# Designing a nanobody against an Ilumatobacter PRC-barrel domain-containing protein

The target is a PRC-barrel domain-containing protein from Ilumatobacter: MSEHLPHSTSYRGHDVVDPTHRLIGTISDVVFDDHGDPQWAVVDLGLLRSSHYLPVASGYMTESGEFVVPFDKKVVKSAPKVERNHVVDATVSRELERHYELT

The starting nanobody, numbered sequentially along its chain, is: QVKLEESGGGSVQAGGSLRLSCAASGHTSNILPMGWFRQVPGKEREGVARIFIRFGITWYADSVRDRFTISQDNAKNTVYLQMNSLKLEDTAIYYCTLVRILSLSSGEAEEVWGQGTQVTVSS

In silico complex, binder last:
């Protein structure tokens, strides 16, 4: 019946919403940790050339294919921007963890 | 799996208060949001309040904003819904719910529902 299953490849293209289901942006890529698990989502905010990292472990995928996170758009927009490529080194990772209060 | 133990419902006069509790037990790793939906018989379920456990970030339906407060016990997978200034329209069955993340690599999650607790507000 429904074909929009929340498997590893289904993160790309899914809308990210806040807890009120208001749109934040769309997932365009996923950065994996050393164990091969998704760690960071790259989220395009609908602004040209504005993409930001967001922690995958902080959200969940609904049956309708929306990725719900506990952050509003302002919080995501102020997170470190995606530069050059989608590499998250230790410095960027610490900055992201501080921004989203993950530690 | 995960078991939800709900308590706190009952009857109260309009303007009164009630406090609902919900405790998760069993396989409680990777619980992300907990909260409540409610249902008036014959109508669709509607979200009431949610809290993202590890973040303390809360959400409320517009109809209950500033009257209901969701909170958590940091030592346990337990959440509370403080319901103040209750109105006739708040009469419903209140279901504790949670979402548990089954796999980050696949994105699979499980939504668990309690048995429901009747809240009745009378004039």
């Amino acid at each position: 019946m429904s074909e929009h299953l929340p498997h590893s490849t289904s993160y790309r293209g899914h809308d990210v919403v806040d807890p009120t289901h208001r749109l934040i942006g769309t997932i365009s890529d996923v950065v994996f940790d050393d164990h091969g698990d998704p760690q960071w989502a790259v989220v395009d905010l609908g602004l040209l050339r504005s993409s930001h990292y967001l922690p995958v472990a902080s959200g969940y995928m609904t049956e309708s294919g929306e990725f719900v996170v506990p952050f509003d758009k302002k919080v995501v927009k102020s997170a470190p921007k995606v530069e050059r490529n989608h590499v998250v080194d230790a410095t960027v990772s610490r900055e992201l963890e501080r921004h989203y209060e993950l530690t | 799996q995960v078991k939800l133990e709900e308590s706190g419902g009952g009857s109260v006069q309009a303007g009164g208060s009630l406090r609902l509790s919900c405790a998760a037990s069993g396989h409680t790793s990777n619980i992300l949001p907990m909260g409540w939906f409610r249902q008036v018989p014959g109508k669709e379920r509607e979200g009431v309040a949610r809290i993202f456990i590890r973040f303390g970030i809360t959400w409320y339906a517009d109809s209950v904003r500033d009257r209901f407060t969701i909170s958590q016990d940091n030592a346990k997978n337990t959440v509370y819904l403080q319901m103040n200034s209750l109105k006739l329209e708040d009469t419903a069955i209140y279901y504790c719910t949670l979402v548990r993340i089954l796999s980050l690599s696949s994105g699979e999650a499980e939504e668990v529902w309690g048995q429901g607790t009747q809240v009745t507000v009378s004039s």

All structures and binding effects here are computed estimates that experiments would have to confirm.

## CDR3 and CDR2 at the target surface

Problem 1. If the binder is given the swap Ser106→Gly, does it lose grip on the target?

Solution. No, its predicted grip stays about the same. Ser106, in CDR3, only grazes target Pro6 and His7, and glycine just brushes target Ser10, so there is little contact to lose. Elsewhere, binder Ile57 meets target Phe71 while binder Phe52 leaves target Tyr60. The starting sequence remains the working design.

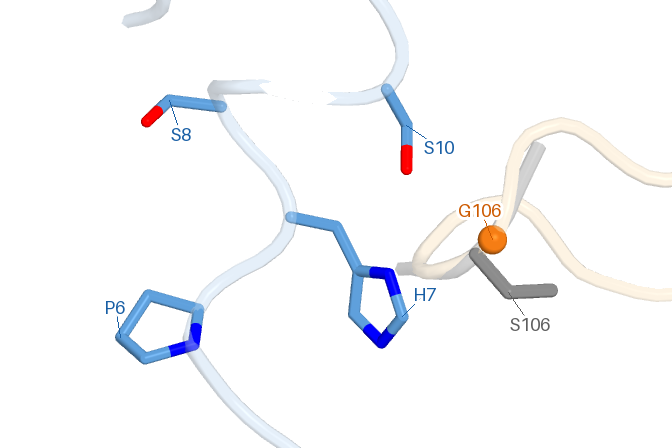
Ser106→Gly, with the old side chain in gray, the new residue in orange and target Pro6, His7, Ser8 and Ser10 in blue. The close-ups each come from a single predicted structure, whose polar contacts are dashed; only those that persist from model to model count as bonds in the text.

Problem 2. Does Gly107→Arg reduce how well the binder holds on?

Solution. No, the modelled hold becomes firmer. Glycine at this CDR3 position skims target Pro6, Tyr11 and Met61. Arginine lies against target Tyr11, Val56, Ala57, Tyr60 and Phe67, hydrogen-bonds to the backbone of Val56, Ala57 and Gly59, and pairs its own backbone with that of Met61. Its long stem probably suits the nonpolar surroundings, while its guanidinium tip supplies donors for backbone carbonyls.

Binder Ala109 also reaches target Tyr60, and the backbone hydrogen bond to target Tyr11 passes from binder Leu104 to Ser105. Arg107 joins the working design.

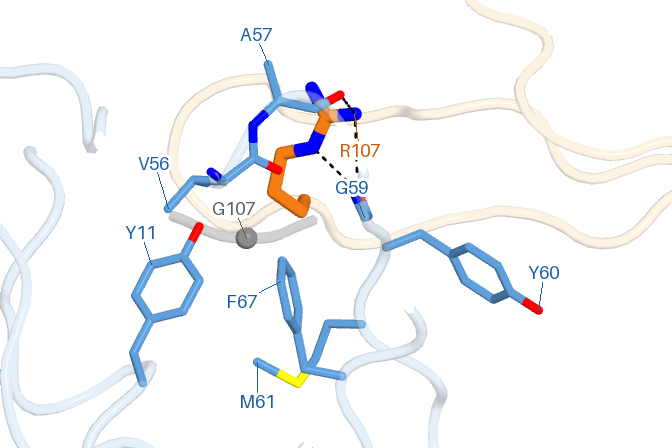
Gly107→Arg among target Tyr11, Val56, Ala57, Gly59, Tyr60, Met61 and Phe67.

Problem 3. Weaker or stronger: the binder with Phe55→Leu?

Solution. Stronger, by prediction. In the working design this CDR2 phenylalanine rests on target Ser58 and Leu102, whereas the smaller leucine keeps only Ser58. Binder Ala109 gains a backbone-to-backbone hydrogen bond with target Met61, which may help, but the contacts at position 55 do not explain the gain. Leu55 is carried forward.

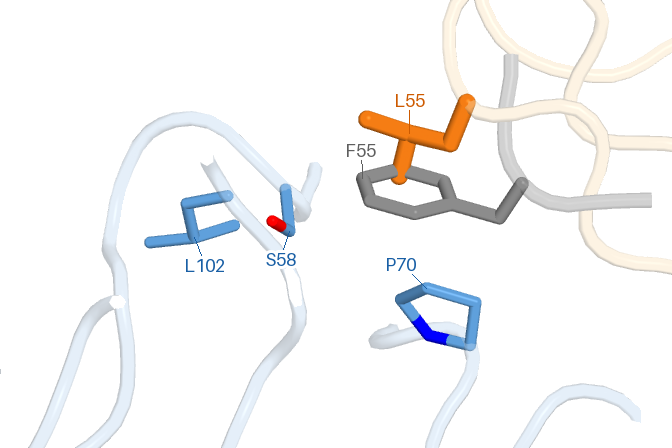
Phe55→Leu beside target Ser58, Pro70 and Leu102.

Problem 4. If the Ser106→Thr variant is made, does its grip loosen?

Solution. No, the computed grip is essentially unchanged. Serine now lightly touches target Tyr11 and Met61. Threonine keeps a hydroxyl, brings an extra methyl group and adds only a glancing contact with target Ser10. The working design keeps serine.

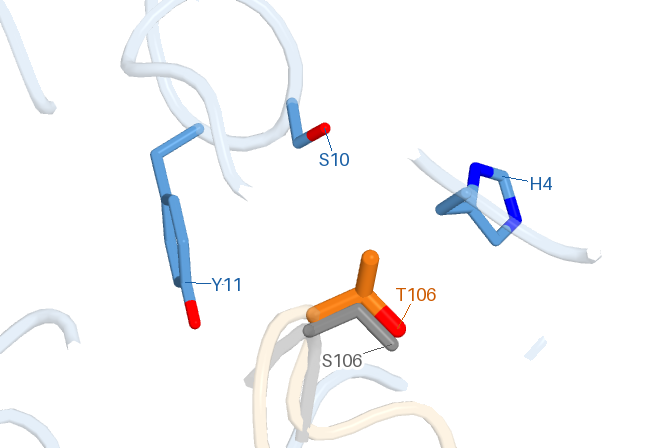
Ser106→Thr with target His4, Ser10 and Tyr11.

Problem 5. Does Ser106→Leu reduce the binder's hold?

Solution. Yes, the predicted hold is reduced. Leucine extends serine's faint contacts to target Pro6 and Ser10 without settling against anything. A larger hydrophobic side chain may be a liability where it finds no surface to cover, though such light contacts leave the cause uncertain. The swap is dropped.

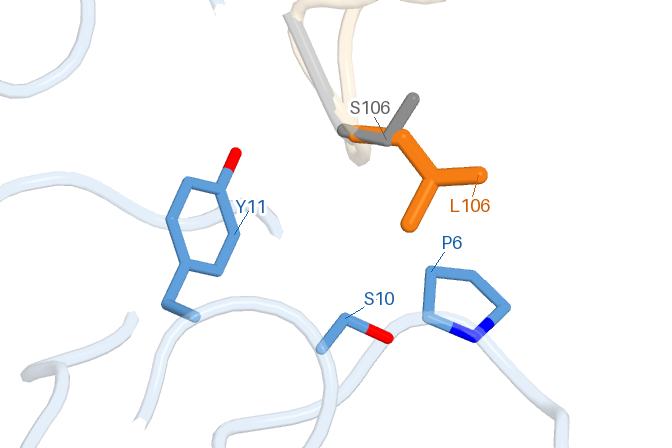
Ser106→Leu with target Pro6, Ser10 and Tyr11.

Problem 6. Weaker or stronger: the binder with Arg107→Leu?

Solution. Weaker, in the model. Leucine sits against target Ser10, Tyr11 and Met61, giving up arginine's packing with Val56, Ala57, Tyr60 and Phe67 and its hydrogen bonds to the target backbone. Binder Leu104 picks up target Ala57 and takes back the bond to Tyr11, but binder Ala109 loses target Tyr60 and Met61. Leucine apparently lacks the reach and the donors this site favors, and Arg107 stays.

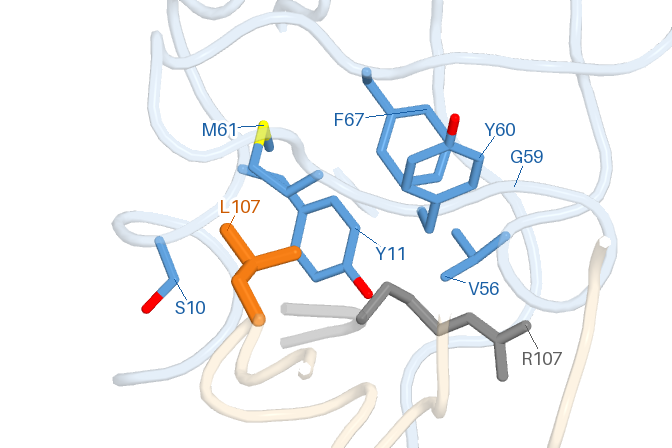
Arg107→Leu among target Ser10, Tyr11, Val56, Gly59, Tyr60, Met61 and Phe67.

## The loops around target Tyr60, Tyr11 and Pro70

Problem 7. If the binder carries Leu32→Arg, does it lose grip?

Solution. Yes, its predicted grip loosens greatly. Leu32, in CDR1, covers target Gly59 and Tyr60. The arginine variant cannot be placed reliably on the target, so its contacts are unknown. A plausible reading is that a charged group fits poorly on a patch suited to a nonpolar side chain. Leu32 is retained.

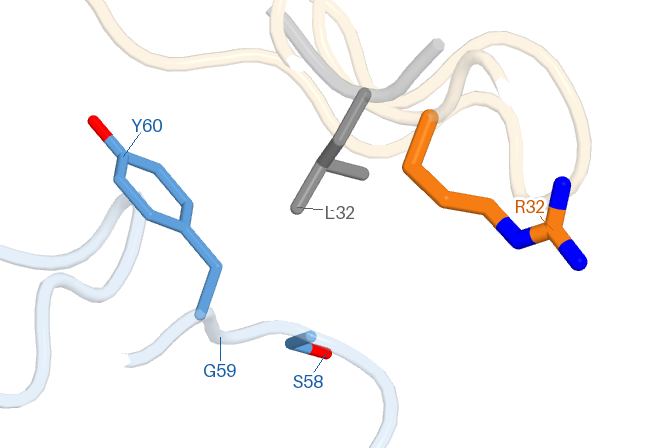
Leu32→Arg near target Ser58, Gly59 and Tyr60.

Problem 8. With Arg107 and Leu55 now in the binder, does Ser106→Gly reduce its hold?

Solution. Yes, this time the computed hold is reduced. Glycine replaces serine's light contacts with a backbone hydrogen bond to target Tyr11, but the neighboring binder Arg107 stops packing against target Tyr11 and Tyr60. Glycine's flexibility may matter more now that there is an arginine to position, which would account for the difference from the first trial. Serine stays.

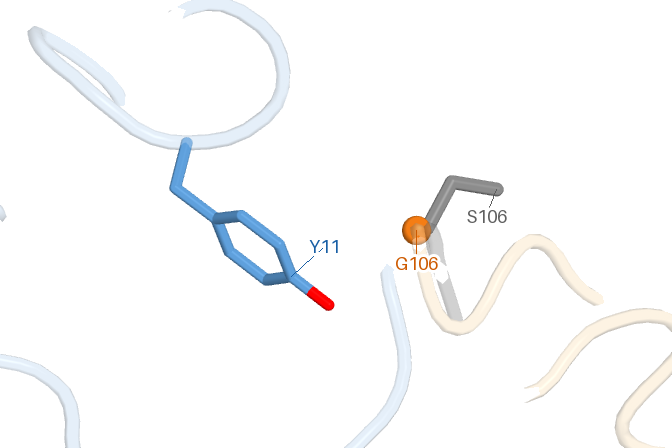
Ser106→Gly beside target Tyr11.

Problem 9. Weaker or stronger: the binder with Phe52→Leu?

Solution. Neither, as far as the prediction shows. This CDR2 position keeps target Pro70 and trades Pro19 for Ser58. Binder Trp59 gains contact with target Pro70 and a hydrogen bond to Asp72. Against that, binder Asp62 comes near the like charge of target Asp72, and binder Leu32, Leu55 and Ile57 each lose some packing. The changes seem to cancel, and the working design keeps Phe52.

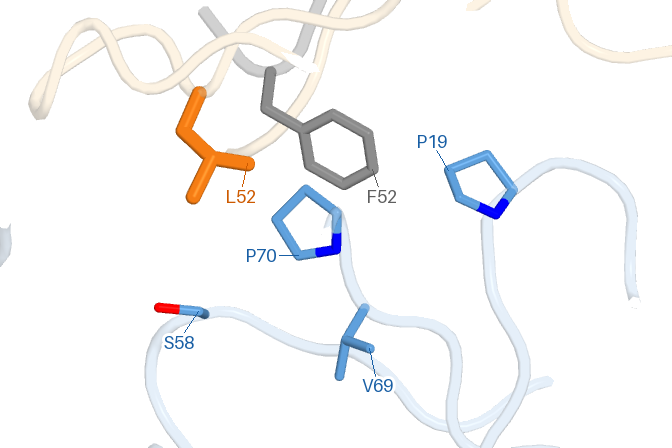
Phe52→Leu with target Pro19, Ser58, Val69 and Pro70.

Problem 10. If the Leu32→Gln variant is made, does it lose grip on the target?

Solution. Yes, its grip is expected to loosen. Glutamine hydrogen-bonds to the backbone of target Ala57 and Ser58 but abandons leucine's packing against Gly59 and Tyr60. Together with the arginine trial, this suggests that nonpolar contact is worth more here than polar bonds, which must compete with water. The swap is set aside.

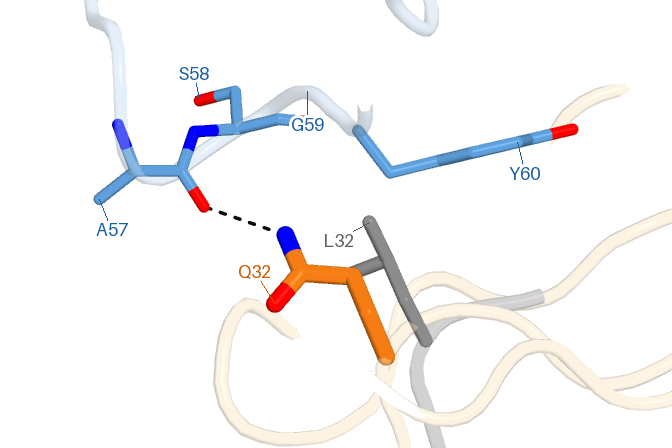
Leu32→Gln along target Ala57, Ser58, Gly59 and Tyr60.

Problem 11. Does Pro33→Lys reduce how well the binder holds on?

Solution. Yes, the predicted hold falls sharply. Pro33, also in CDR1, leans on target Tyr60, and with lysine no trustworthy bound arrangement emerges. There are no new contacts to read, but a long, charged chain may be hard to accommodate against that ring. The working design is unchanged.

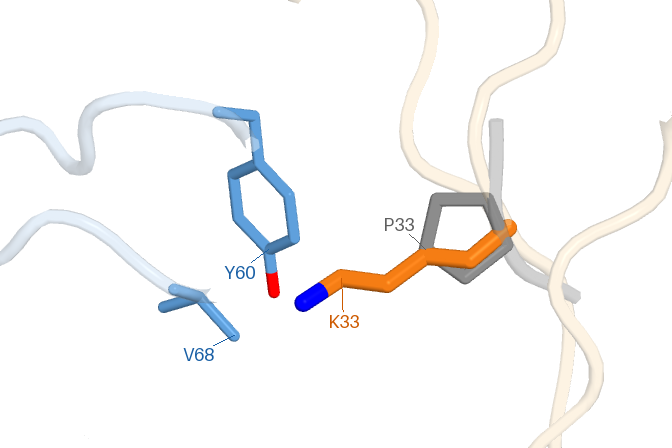
Pro33→Lys laid onto the working design's pose, with target Tyr60 and Val68.

Problem 12. Weaker or stronger: the binder with Pro33→Val?

Solution. Much stronger, by prediction. Valine meets target Tyr60 as proline does, so the visible differences lie elsewhere. Binder Leu32 gains target Ser58, binder Phe52 gains target Val69, and binder Leu55 moves from target Ser58 to Phe71, while binder Ala109 loses its backbone bond with target Met61.

Valine is compact and nonpolar, unlike lysine, and lifts proline's backbone constraint. That may let the surrounding loops settle better, although the contacts alone do not explain so large a gain. Val33 enters the working design.

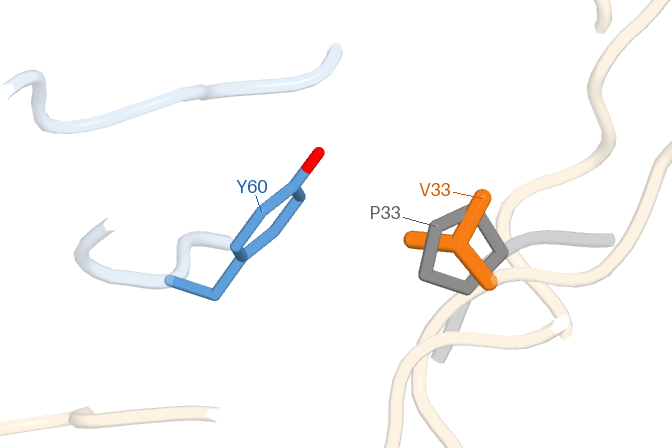
Pro33→Val beside target Tyr60.

## Along CDR3

Problem 13. If the binder carries Ser105→Arg, does its grip loosen?

Solution. No, the modelled grip stays about the same. The backbone hydrogen bond to target Tyr11 survives, and arginine adds a salt bridge with target Asp37 and contact with Pro38. These may only repay the cost of ordering a flexible side chain and stripping water from the charges. Ser105 is kept.

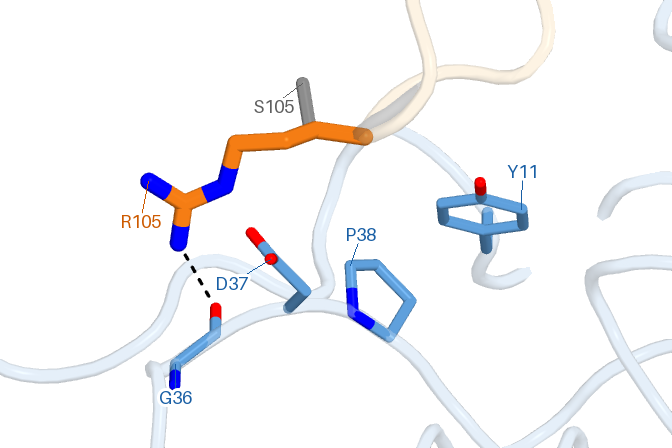
Ser105→Arg with target Tyr11, Gly36, Asp37 and Pro38.

Problem 14. Does Ser103→Asp reduce the binder's hold?

Solution. No, the predicted hold is practically unaffected. Neither serine nor aspartate makes lasting contact with the target, so the added negative charge probably has little to attract or repel. The swap is not carried forward.

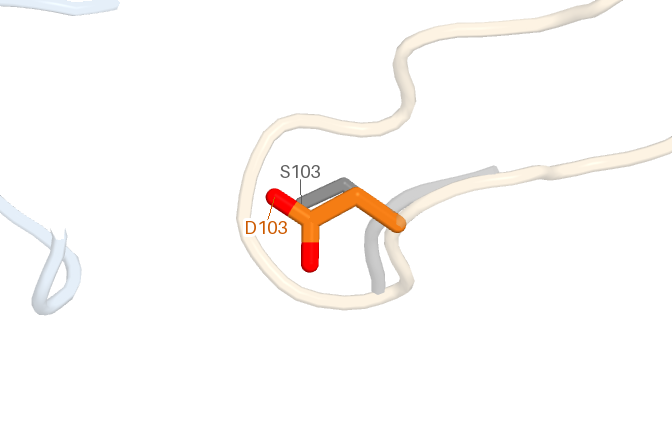
Ser103→Asp, with no target residue close enough to draw.

Problem 15. Weaker or stronger: Arg107→Leu in the binder that now has Val33?

Solution. Far weaker, as computed. Arginine spans target Tyr11, Val56, Ala57, Tyr60 and Phe67 and bonds to the nearby backbone, while the leucine variant has no dependable placement. The direction matches trial 6, again suggesting that a short hydrocarbon cannot stand in for arginine, though the larger penalty is unexplained. Arg107 remains.

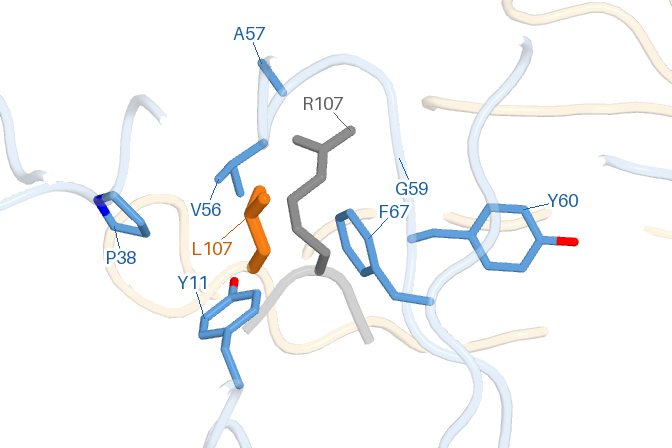
Arg107→Leu among target Tyr11, Pro38, Val56, Ala57, Gly59, Tyr60 and Phe67.

Problem 16. If the Ile101→Tyr variant is made, does it lose grip?

Solution. Yes, its predicted grip loosens severely. Ile101 presses on target Tyr60 from CDR3, and the tyrosine variant yields no convincing complex. Binder Leu32, Val33 and Arg107 also gather around that ring, so a bulkier side chain with a polar tip may not fit. Isoleucine stays.

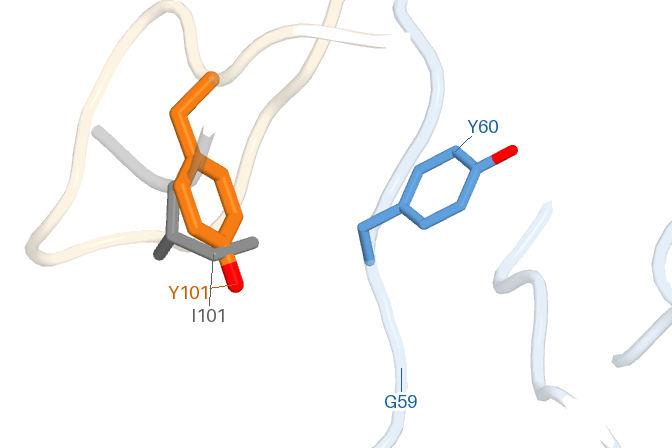
Ile101→Tyr near target Gly59 and Tyr60.

## Target Pro70 and the stretch from Val56 to Met61

Problem 17. Does Phe52→Met reduce how well the binder holds the target?

Solution. Yes, the modelled hold is reduced. Phenylalanine covers target Pro19, Val69 and Pro70, whereas methionine meets Ser58 and Pro70. Binder Arg50, Ile57 and Trp59 find new contacts with target Pro19, Glu101 and Asp72, respectively, but binder Val33, Leu55 and Ile57 come away from target Tyr60, Phe71 and Pro70. Since leucine is tolerated in trial 9, a ring seems not to be essential; flexible methionine may simply brace its neighbors less well. Phe52 is retained.

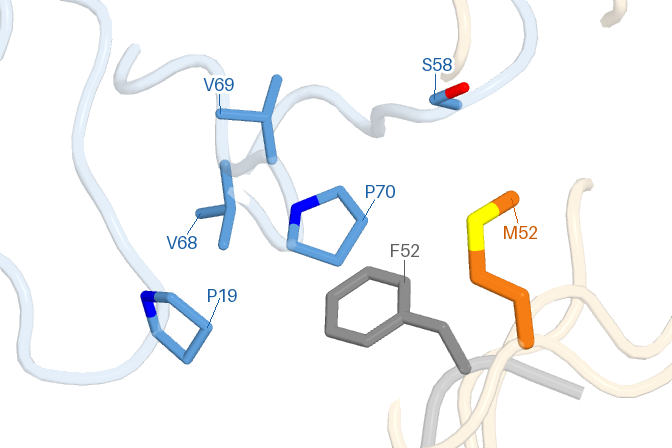
Phe52→Met with target Pro19, Ser58, Val68, Val69 and Pro70.

Problem 18. Weaker or stronger: the binder with Ile101→Lys?

Solution. Much weaker, by prediction. Lysine exchanges isoleucine's contact with target Tyr60 for hydrogen bonds to the backbone of Val56 and Gly59. Binder Arg107 loses target Val56 and picks up Ser10, binder Val33 leaves target Tyr60, and binder Ser105 meets target Asp37. Lysine may compete with arginine for the same backbone and, like tyrosine, upset the nonpolar cluster around the ring. The working design keeps Ile101.

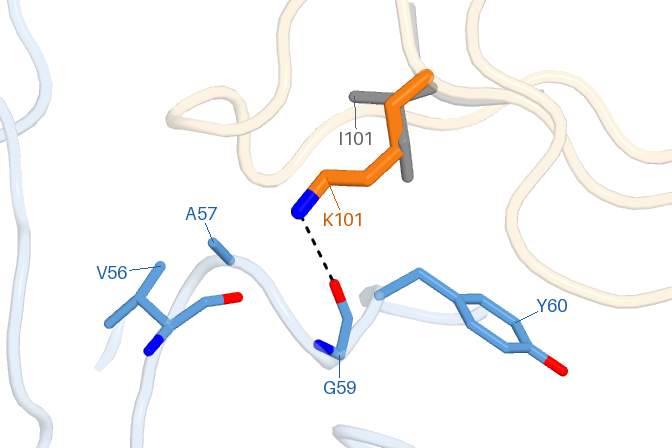
Ile101→Lys with target Val56, Ala57, Gly59 and Tyr60.

Problem 19. If the binder carries Arg107→Met, does it lose grip on the target?

Solution. Yes, its computed grip loosens greatly. Methionine preserves packing against target Ala57 and Phe67 and the backbone pairing with Met61. It loses target Tyr11, Val56 and Tyr60, along with arginine's side-chain hydrogen bonds, and binder Leu32 slips off target Ser58. Like the leucine trials, this implies that hydrophobic bulk cannot replace arginine's full reach and polar tip. Arg107 is kept.

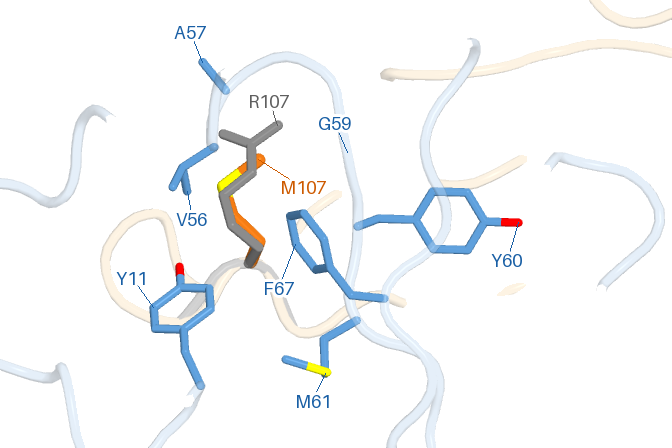
Arg107→Met among target Tyr11, Val56, Ala57, Gly59, Tyr60, Met61 and Phe67.

## The whole interface

The best design combines Pro33→Val, Phe55→Leu and Gly107→Arg and is predicted to bind far better than the start: QVKLEESGGGSVQAGGSLRLSCAASGHTSNILVMGWFRQVPGKEREGVARIFIRLGITWYADSVRDRFTISQDNAKNTVYLQMNSLKLEDTAIYYCTLVRILSLSSREAEEVWGQGTQVTVSS

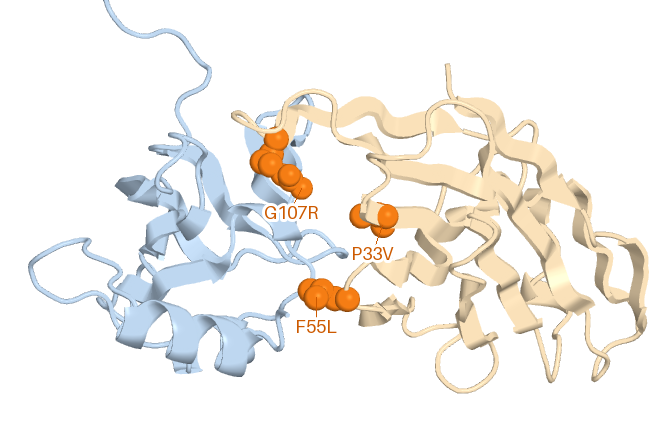
The final complex, with the target in pale blue, the binder in pale orange and the side chains from Pro33→Val, Phe55→Leu and Gly107→Arg as orange spheres.

The predictions favor a binder that surrounds target Tyr60 with aliphatic side chains: leucine at 32, valine at 33 and isoleucine at 101. They disfavor positive charge at any of these positions, as well as glutamine at 32 and tyrosine at 101. Binder Val99 and Ala109 also touch this tyrosine and binder Arg50 hydrogen-bonds to it, though no trial varies them.

At binder position 107 they favor arginine, which both packs among target Tyr11, Tyr60 and Phe67 and bonds to the backbone of Val56, Ala57 and Gly59. Glycine, leucine and methionine all fall short. Beside it, position 106 accepts serine or threonine, while leucine and glycine are best avoided once the arginine is present.

In CDR2, binder Phe52, Leu55, Ile57 and Trp59 cover the largely nonpolar target surface around Pro19, Val69, Pro70 and Phe71. The predictions prefer leucine to phenylalanine at 55, tolerate leucine at 52 and disfavor methionine there. The charges tried at binder positions 103 and 105 bring no clear benefit. Above all, the predictions favor preserving the packing around target Tyr60, since the hydrogen bonds gained at its expense do not improve any design here.